Substitutions in a minibinder designed against Lichtheimiaceae profilin

The target was profilin from Lichtheimiaceae.

Target sequence: MSWQQYVDENLIGTGNVSQAGIFGLKDGSPWATSPSFEVKSSDIKKIIAGFHDQGISLHMSGIHVAGVMYSVIKADNLSIYGKKGTSGVCIAKTEQCLVIGVYKEGIEIGNCAKTVEQMADFLRQKNY

Starting binder sequence: DLLKELKQYKAEFERKEKRFARLMKSGSAADKAEAKRLKAKILRFIKEYKKVKAEYEREQAAQ

Predicted structure:
């Protein structure tokens, strides 16, 4: 299964994630993204840096993803969640990548988070 | 004034964040415990900073 199939089928296809992407930790480059989900590498690098201080820097700046600024609601060394109104972002870090899922009105944060975290766990089992 | 206060908040935040990063990098149990306490203080500090920033932004919008 390709990186694009993981995004399309295991993230978007669940109905629990509105936009999604998987990004490499080395340089923040996209390995795969859902249609129209364009996230700048500079923003990915800031998110990566935020894992090093358990989200403290992102608490200060906010999480910028695909033109939207989210406020941090949870952060540790493996996961960072943000919210803006009825939408939000769930981010999980593996050894080699970030799994990012965005939910919008009509999708519960818990379902989005579970879907994102399950993909990250699967990738960790594959040594990614 | 509020701008001077924001600059002071940002400088103090940077010092605290740097200390937090150093403690986490150490890896010792004592330093991790201290880092956890420091994180809580930093999060309270950020909350106060955001209040001052919001007030400053309201003043700028009123001008």
């Amino acid at each position: 299964m390709s990186w694009q199939q993981y995004v399309d089928e295991n993230l978007i296809g669940t109905g629990n994630v509105s936009q999604a992407g998987i990004f490499g930790l080395k340089d923040g480059s996209p390995w795969a993204t859902s249609p129209s989900f364009e996230v700048k590498s500079s923003d990915i690098k800031k998110i990566i840096a935020g894992f090093h201080d358990q989200g403290i820097s992102l608490h200060m700046s906010g999480i910028h993803v695909a033109g939207v600024m989210y406020s941090v609601i949870k952060a540790d060394n493996l996961s960072i969640y943000g919210k803006k109104g009825t939408s939000g972002v769930c981010i999980a870090k593996t050894e080699q990548c970030l799994v990012i899922g965005v939910y919008k009105e009509g999708i519960e944060i818990g379902n989005c988070a579970k879907t994102v975290e399950q993909m990250a766990d699967f990738l960790r089992q594959k040594n990614y | 004034d509020l701008l001077k206060e924001l600059k002071q908040y940002k400088a103090e935040f940077e010092r605290k964040e740097k200390r937090f990063a150093r403690l986490m990098k150490s890896g010792s149990a004592a330093d991790k415990a201290e880092a956890k306490r420091l994180k809580a203080k930093i999060l309270r500090f950020i909350k106060e900073y955001k209040k001052v920033k919001a007030e400053y932004e309201r003043e700028q919008a009123a001008q």

All complex structures were computed, and every effect on binding was inferred from those models rather than measured.

Step 1. Substitution of Phe13 to Trp, in the binder's first helix, was predicted to be strongly deleterious. Phe13 had rested against the target's hydrophobic Ile56 and Met60, whereas the variant could not be placed reliably. The larger indole may not have fitted there. The starting design remained the baseline.

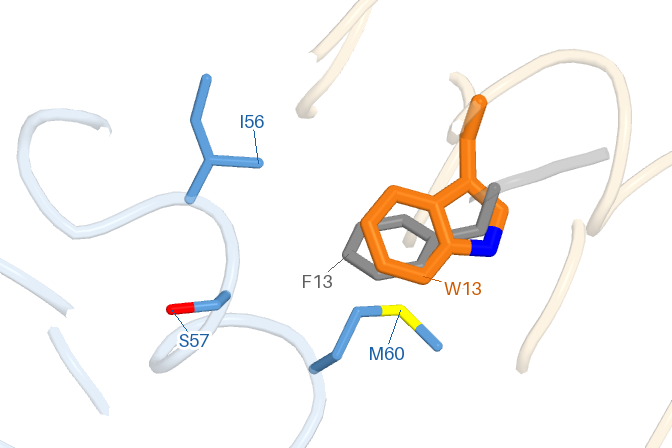
Phe13 to Trp, with the old side chain in gray, the new one in orange, and target residues Ile56, Ser57 and Met60 in blue. In every panel, a dashed line is a polar contact in that particular model; the text counts only contacts that most of the models share.

Step 2. For Glu17 to Ile, also in the first helix, the predicted effect was negative. Glu17 had lain near the like-charged Asp53 of the target, yet removing its charge left the binding mode uncertain. A branched hydrophobic residue perhaps suited this polar neighborhood poorly, and glutamate was retained.

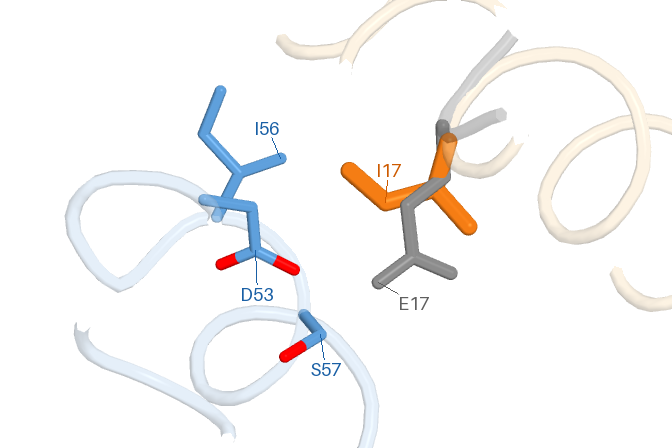
Glu17 to Ile, beside target residues Asp53, Ile56 and Ser57.

Step 3. Ile46 to Ala, in the second helix, was computed to be highly unfavorable and was discarded. Isoleucine had packed against the target's His59 and Met60, and no dependable complex emerged without it. A methyl group was probably too small to cover that surface.

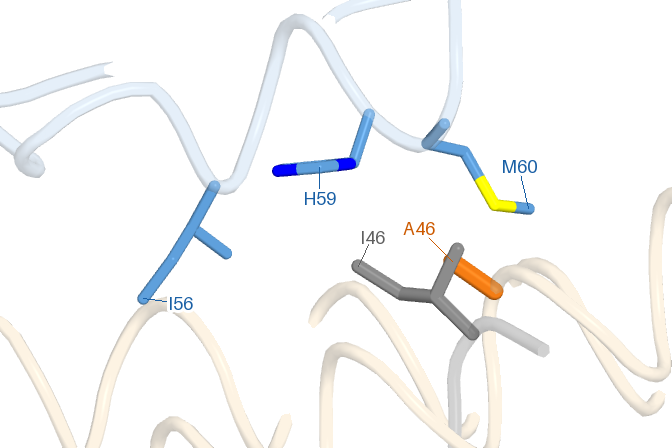
Ile46 to Ala, with target residues Ile56, His59 and Met60.

Step 4. Together, Phe13 to Gln and Glu17 to Phe were predicted to diminish binding sharply. This first-helix pair removed the ring lying on target Ile56 and Met60 and introduced one at the position near Asp53. The binder's placement became uncertain, neither substitution could be blamed individually, and both were dropped.

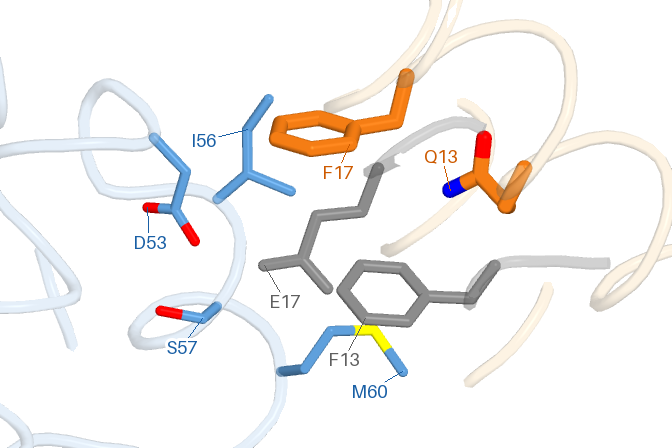
Phe13 to Gln and Glu17 to Phe, with target residues Asp53, Ile56, Ser57 and Met60.

Step 5. Glu5 to Gln, early in the first helix, was predicted to be neutral. Neither side chain engaged the target consistently, which probably explained the indifference to charge. Binder Glu17 gained packing against target Ile56 without evident benefit, and the baseline stood.

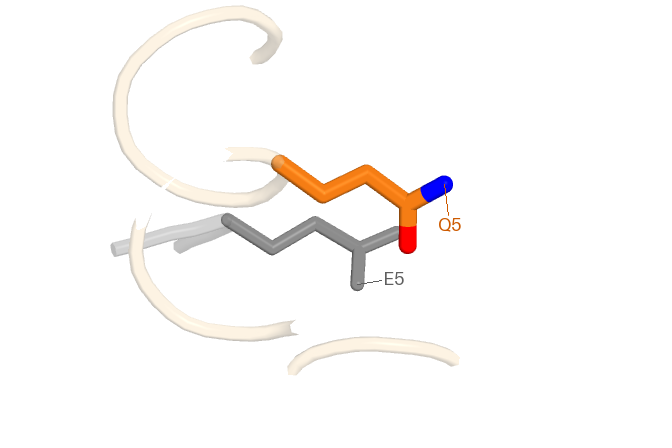
Glu5 to Gln, with no target residue near enough to be drawn.

Step 6. The predicted effect of Ile42 to Ala with Ile46 to Leu, both in the second helix, was strongly negative. Ile42 had contacted target Ile56, and Ile46 had covered His59 and Met60; the variant had no well-defined position. Lost bulk, altered branching or both could have spoiled the fit. Both isoleucines were kept.

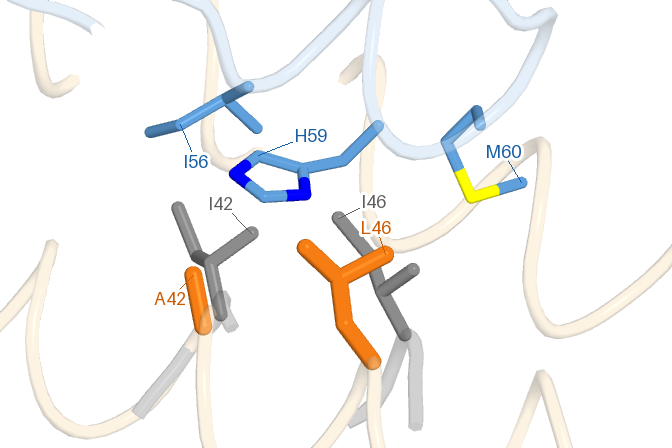
Ile42 to Ala and Ile46 to Leu, with target residues Ile56, His59 and Met60.

Step 7. Lys18 to Ala and Ala21 to Leu, in the first helix, were jointly predicted to be beneficial. Position 18 made no lasting target contact before or after, but Leu21 reached the target's Asp53, which alanine had not. This added packing was a plausible cause, although neither substitution was tested alone. The pair entered the baseline.

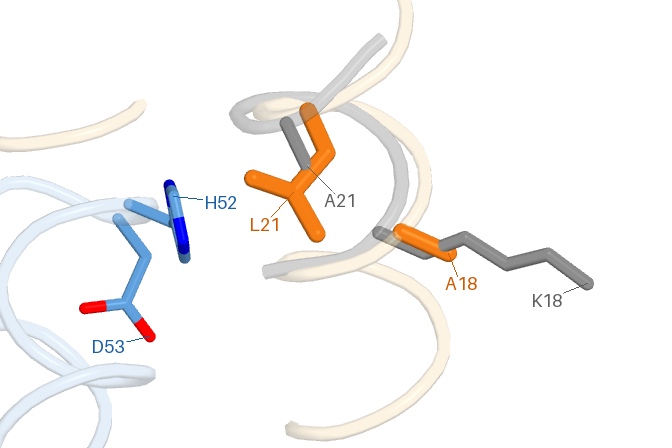
Lys18 to Ala and Ala21 to Leu, with target residues His52 and Asp53.

Step 8. Ile46 to Lys was predicted to diminish binding greatly and was not adopted. A flexible, charged side chain replaced the compact one lying against target His59 and Met60, and modelling gave no trustworthy arrangement. The cost of burying a charge was a likely reason.

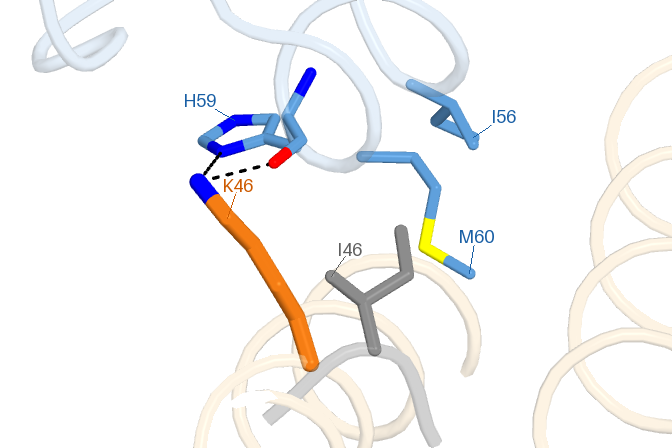
Ile46 to Lys, beside target residues Ile56, His59 and Met60.

Step 9. Further along the second helix, Lys50 to Gly was computed to be unfavorable. Lysine had formed a hydrogen bond to the backbone of target His59, whereas glycine made no persistent contact. Loss of that bond, and possibly glycine's weak helix propensity, could account for the result. The baseline was unchanged.

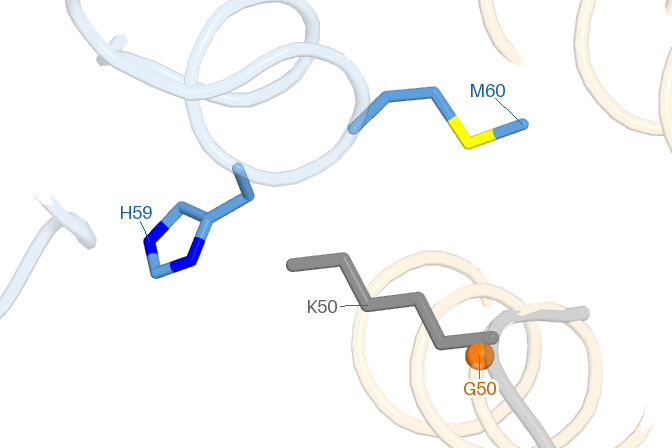
Lys50 to Gly, with target residues His59 and Met60.

Step 10. At the same position, Lys50 to His was predicted to boost binding. Histidine preserved hydrogen bonding to the target backbone at His59 and extended it to Met60, while binder Lys39 gained packing against target Gln54. The imidazole ring may have presented its polar atoms in a more suitable geometry. His50 was carried forward.

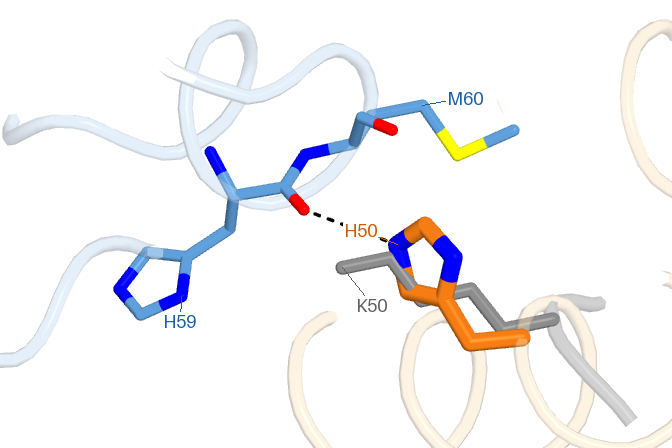
Lys50 to His, with target residues His59 and Met60.

Step 11. Phe20 to Gln, in the first helix, had a strongly negative predicted effect. The ring had spanned the target's Asp53, Gln54 and Ile56, and the variant found no convincing orientation. Even this partly polar patch appeared to need a broad packing surface, so phenylalanine stayed.

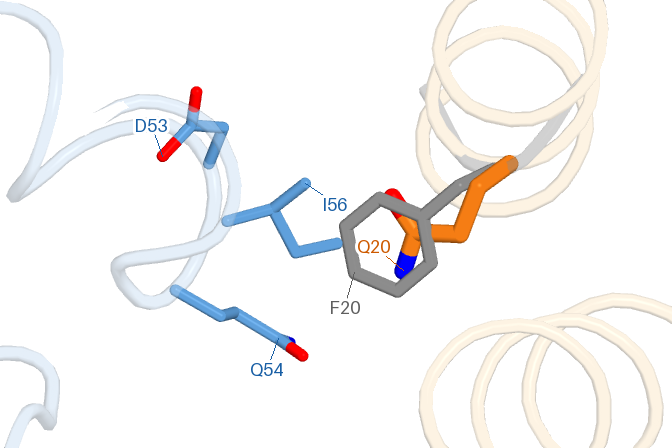
Phe20 to Gln, beside target residues Asp53, Gln54 and Ile56.

Step 12. Glu17 to Arg was computed to be favorable. Like glutamate in the baseline, arginine packed against target Ile56, but it replaced the like-charge pairing with Asp53 by a salt bridge. Given the result with isoleucine in step 2, supplying a complementary charge seemed to matter more than simply removing the acid. Arg17 joined the baseline.

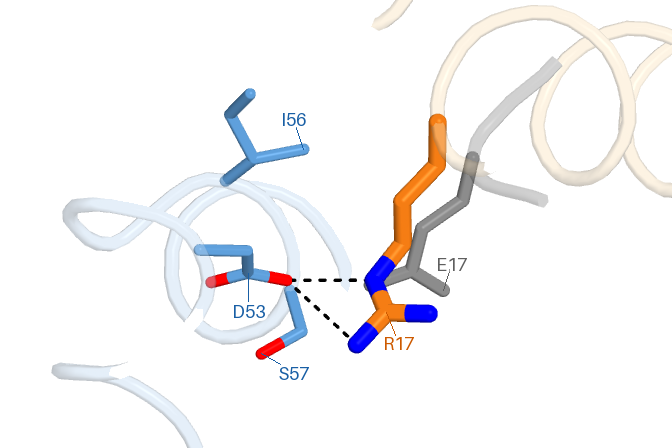
Glu17 to Arg, with target residues Asp53, Ile56 and Ser57.

Step 13. Lys4 to Glu in the first helix, combined with Ile46 to Val in the second, was predicted to be neutral. Position 4 had no regular target contact in either form, and valine maintained the packing on target His59 and Met60. Being β-branched and nonpolar, it presumably mimicked isoleucine adequately. Neither substitution was retained.

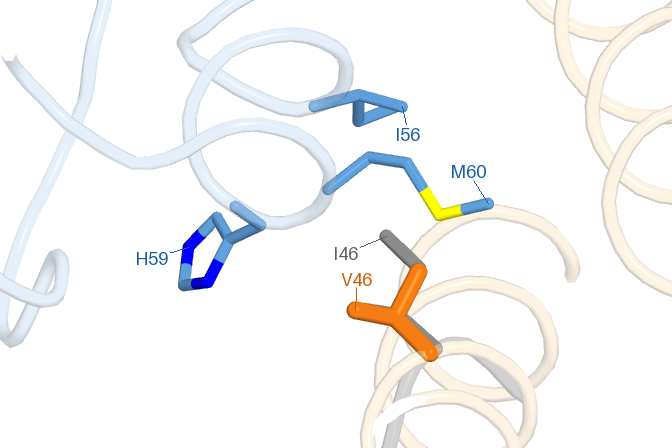
Ile46 to Val, with target residues Ile56, His59 and Met60.

Step 14. The predicted effect of Arg19 to Tyr, in the first helix, was negligible. Although adjacent to the binder's Phe20, neither residue held a contact with the target, probably because the helical turn directed it away. Arginine remained.

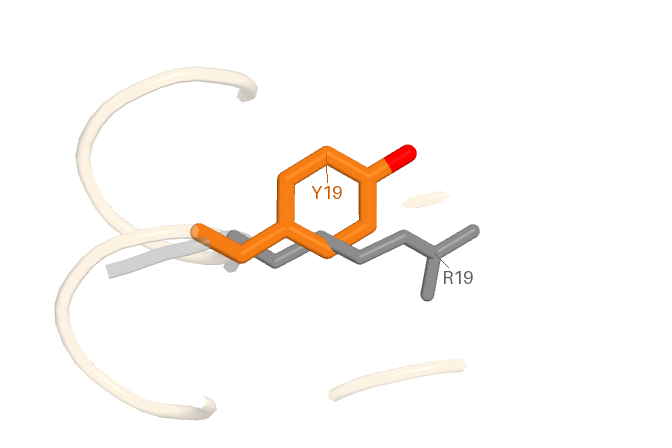
Arg19 to Tyr, with no target residue within drawing distance.

Step 15. Lys39 to Phe, in the second helix, was computed to be neutral. Packing on target Ile56 persisted, but hydrogen bonds to Gln54 and to the backbones of Gln54 and Ala75 disappeared, and binder Phe20 lost contact with target Asp53. The contacts did not explain why these losses were tolerated. The baseline kept lysine.

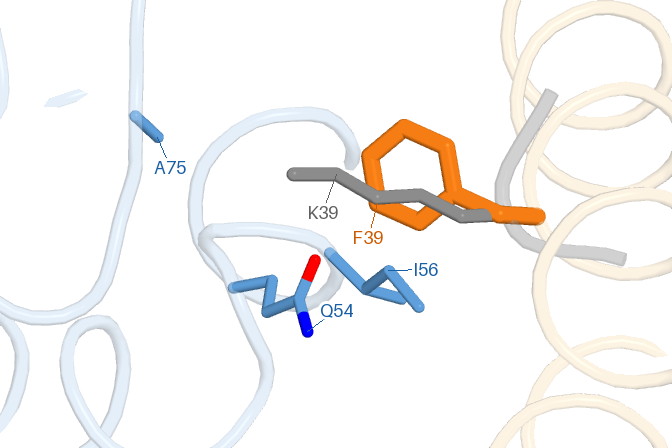
Lys39 to Phe, with target residues Gln54, Ile56 and Ala75.

Step 16. Phe13 to Tyr and Met24 to Glu, both in the first helix, were predicted to leave binding about the same. Tyrosine lay on target Ile56 and Met60 as phenylalanine had, suggesting that a similarly sized ring sufficed. Residue 24 only grazed target Gln54 in either form. The pair was not adopted.

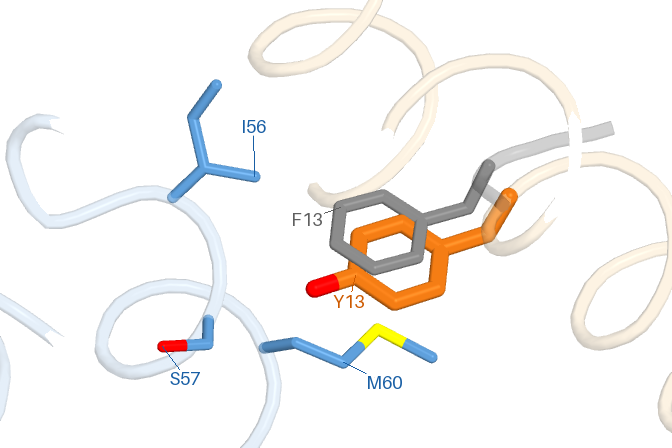
Phe13 to Tyr, beside target residues Ile56, Ser57 and Met60.

The best design was the baseline reached in step 12, carrying Glu17 to Arg, Lys18 to Ala, Ala21 to Leu and Lys50 to His. Its interface was modelled with confidence, and the predicted effect relative to the starting design was strongly positive.

Final binder sequence: DLLKELKQYKAEFERKRARFLRLMKSGSAADKAEAKRLKAKILRFIKEYHKVKAEYEREQAAQ

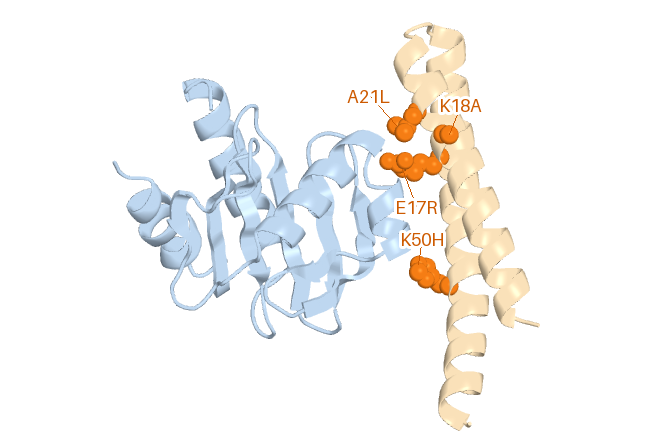
The whole final complex, with the target in pale blue, the binder in pale orange, and side chains that differ from the start as orange spheres.

Overall, the predictions favored a binder that covered the target's Ile56, His59 and Met60 with closely fitting nonpolar side chains. On the binder, this meant phenylalanine or probably tyrosine at position 13, phenylalanine at 20, and isoleucine or valine at 46. Ile42, Leu43 and Tyr49 completed the packing but were never varied individually. Around this core, the models preferred arginine at 17 opposite target Asp53, histidine at 50 for hydrogen bonding to the target backbone, and leucine at 21, introduced together with alanine at 18. Position 39 accepted lysine or phenylalanine.

The predictions argued against an oversized ring at 13, isoleucine at 17, glutamine at 20, a very small or positively charged residue at 46, and glycine at 50. Substitutions confined to positions outside the interface, such as 5 and 19, offered no computed gain.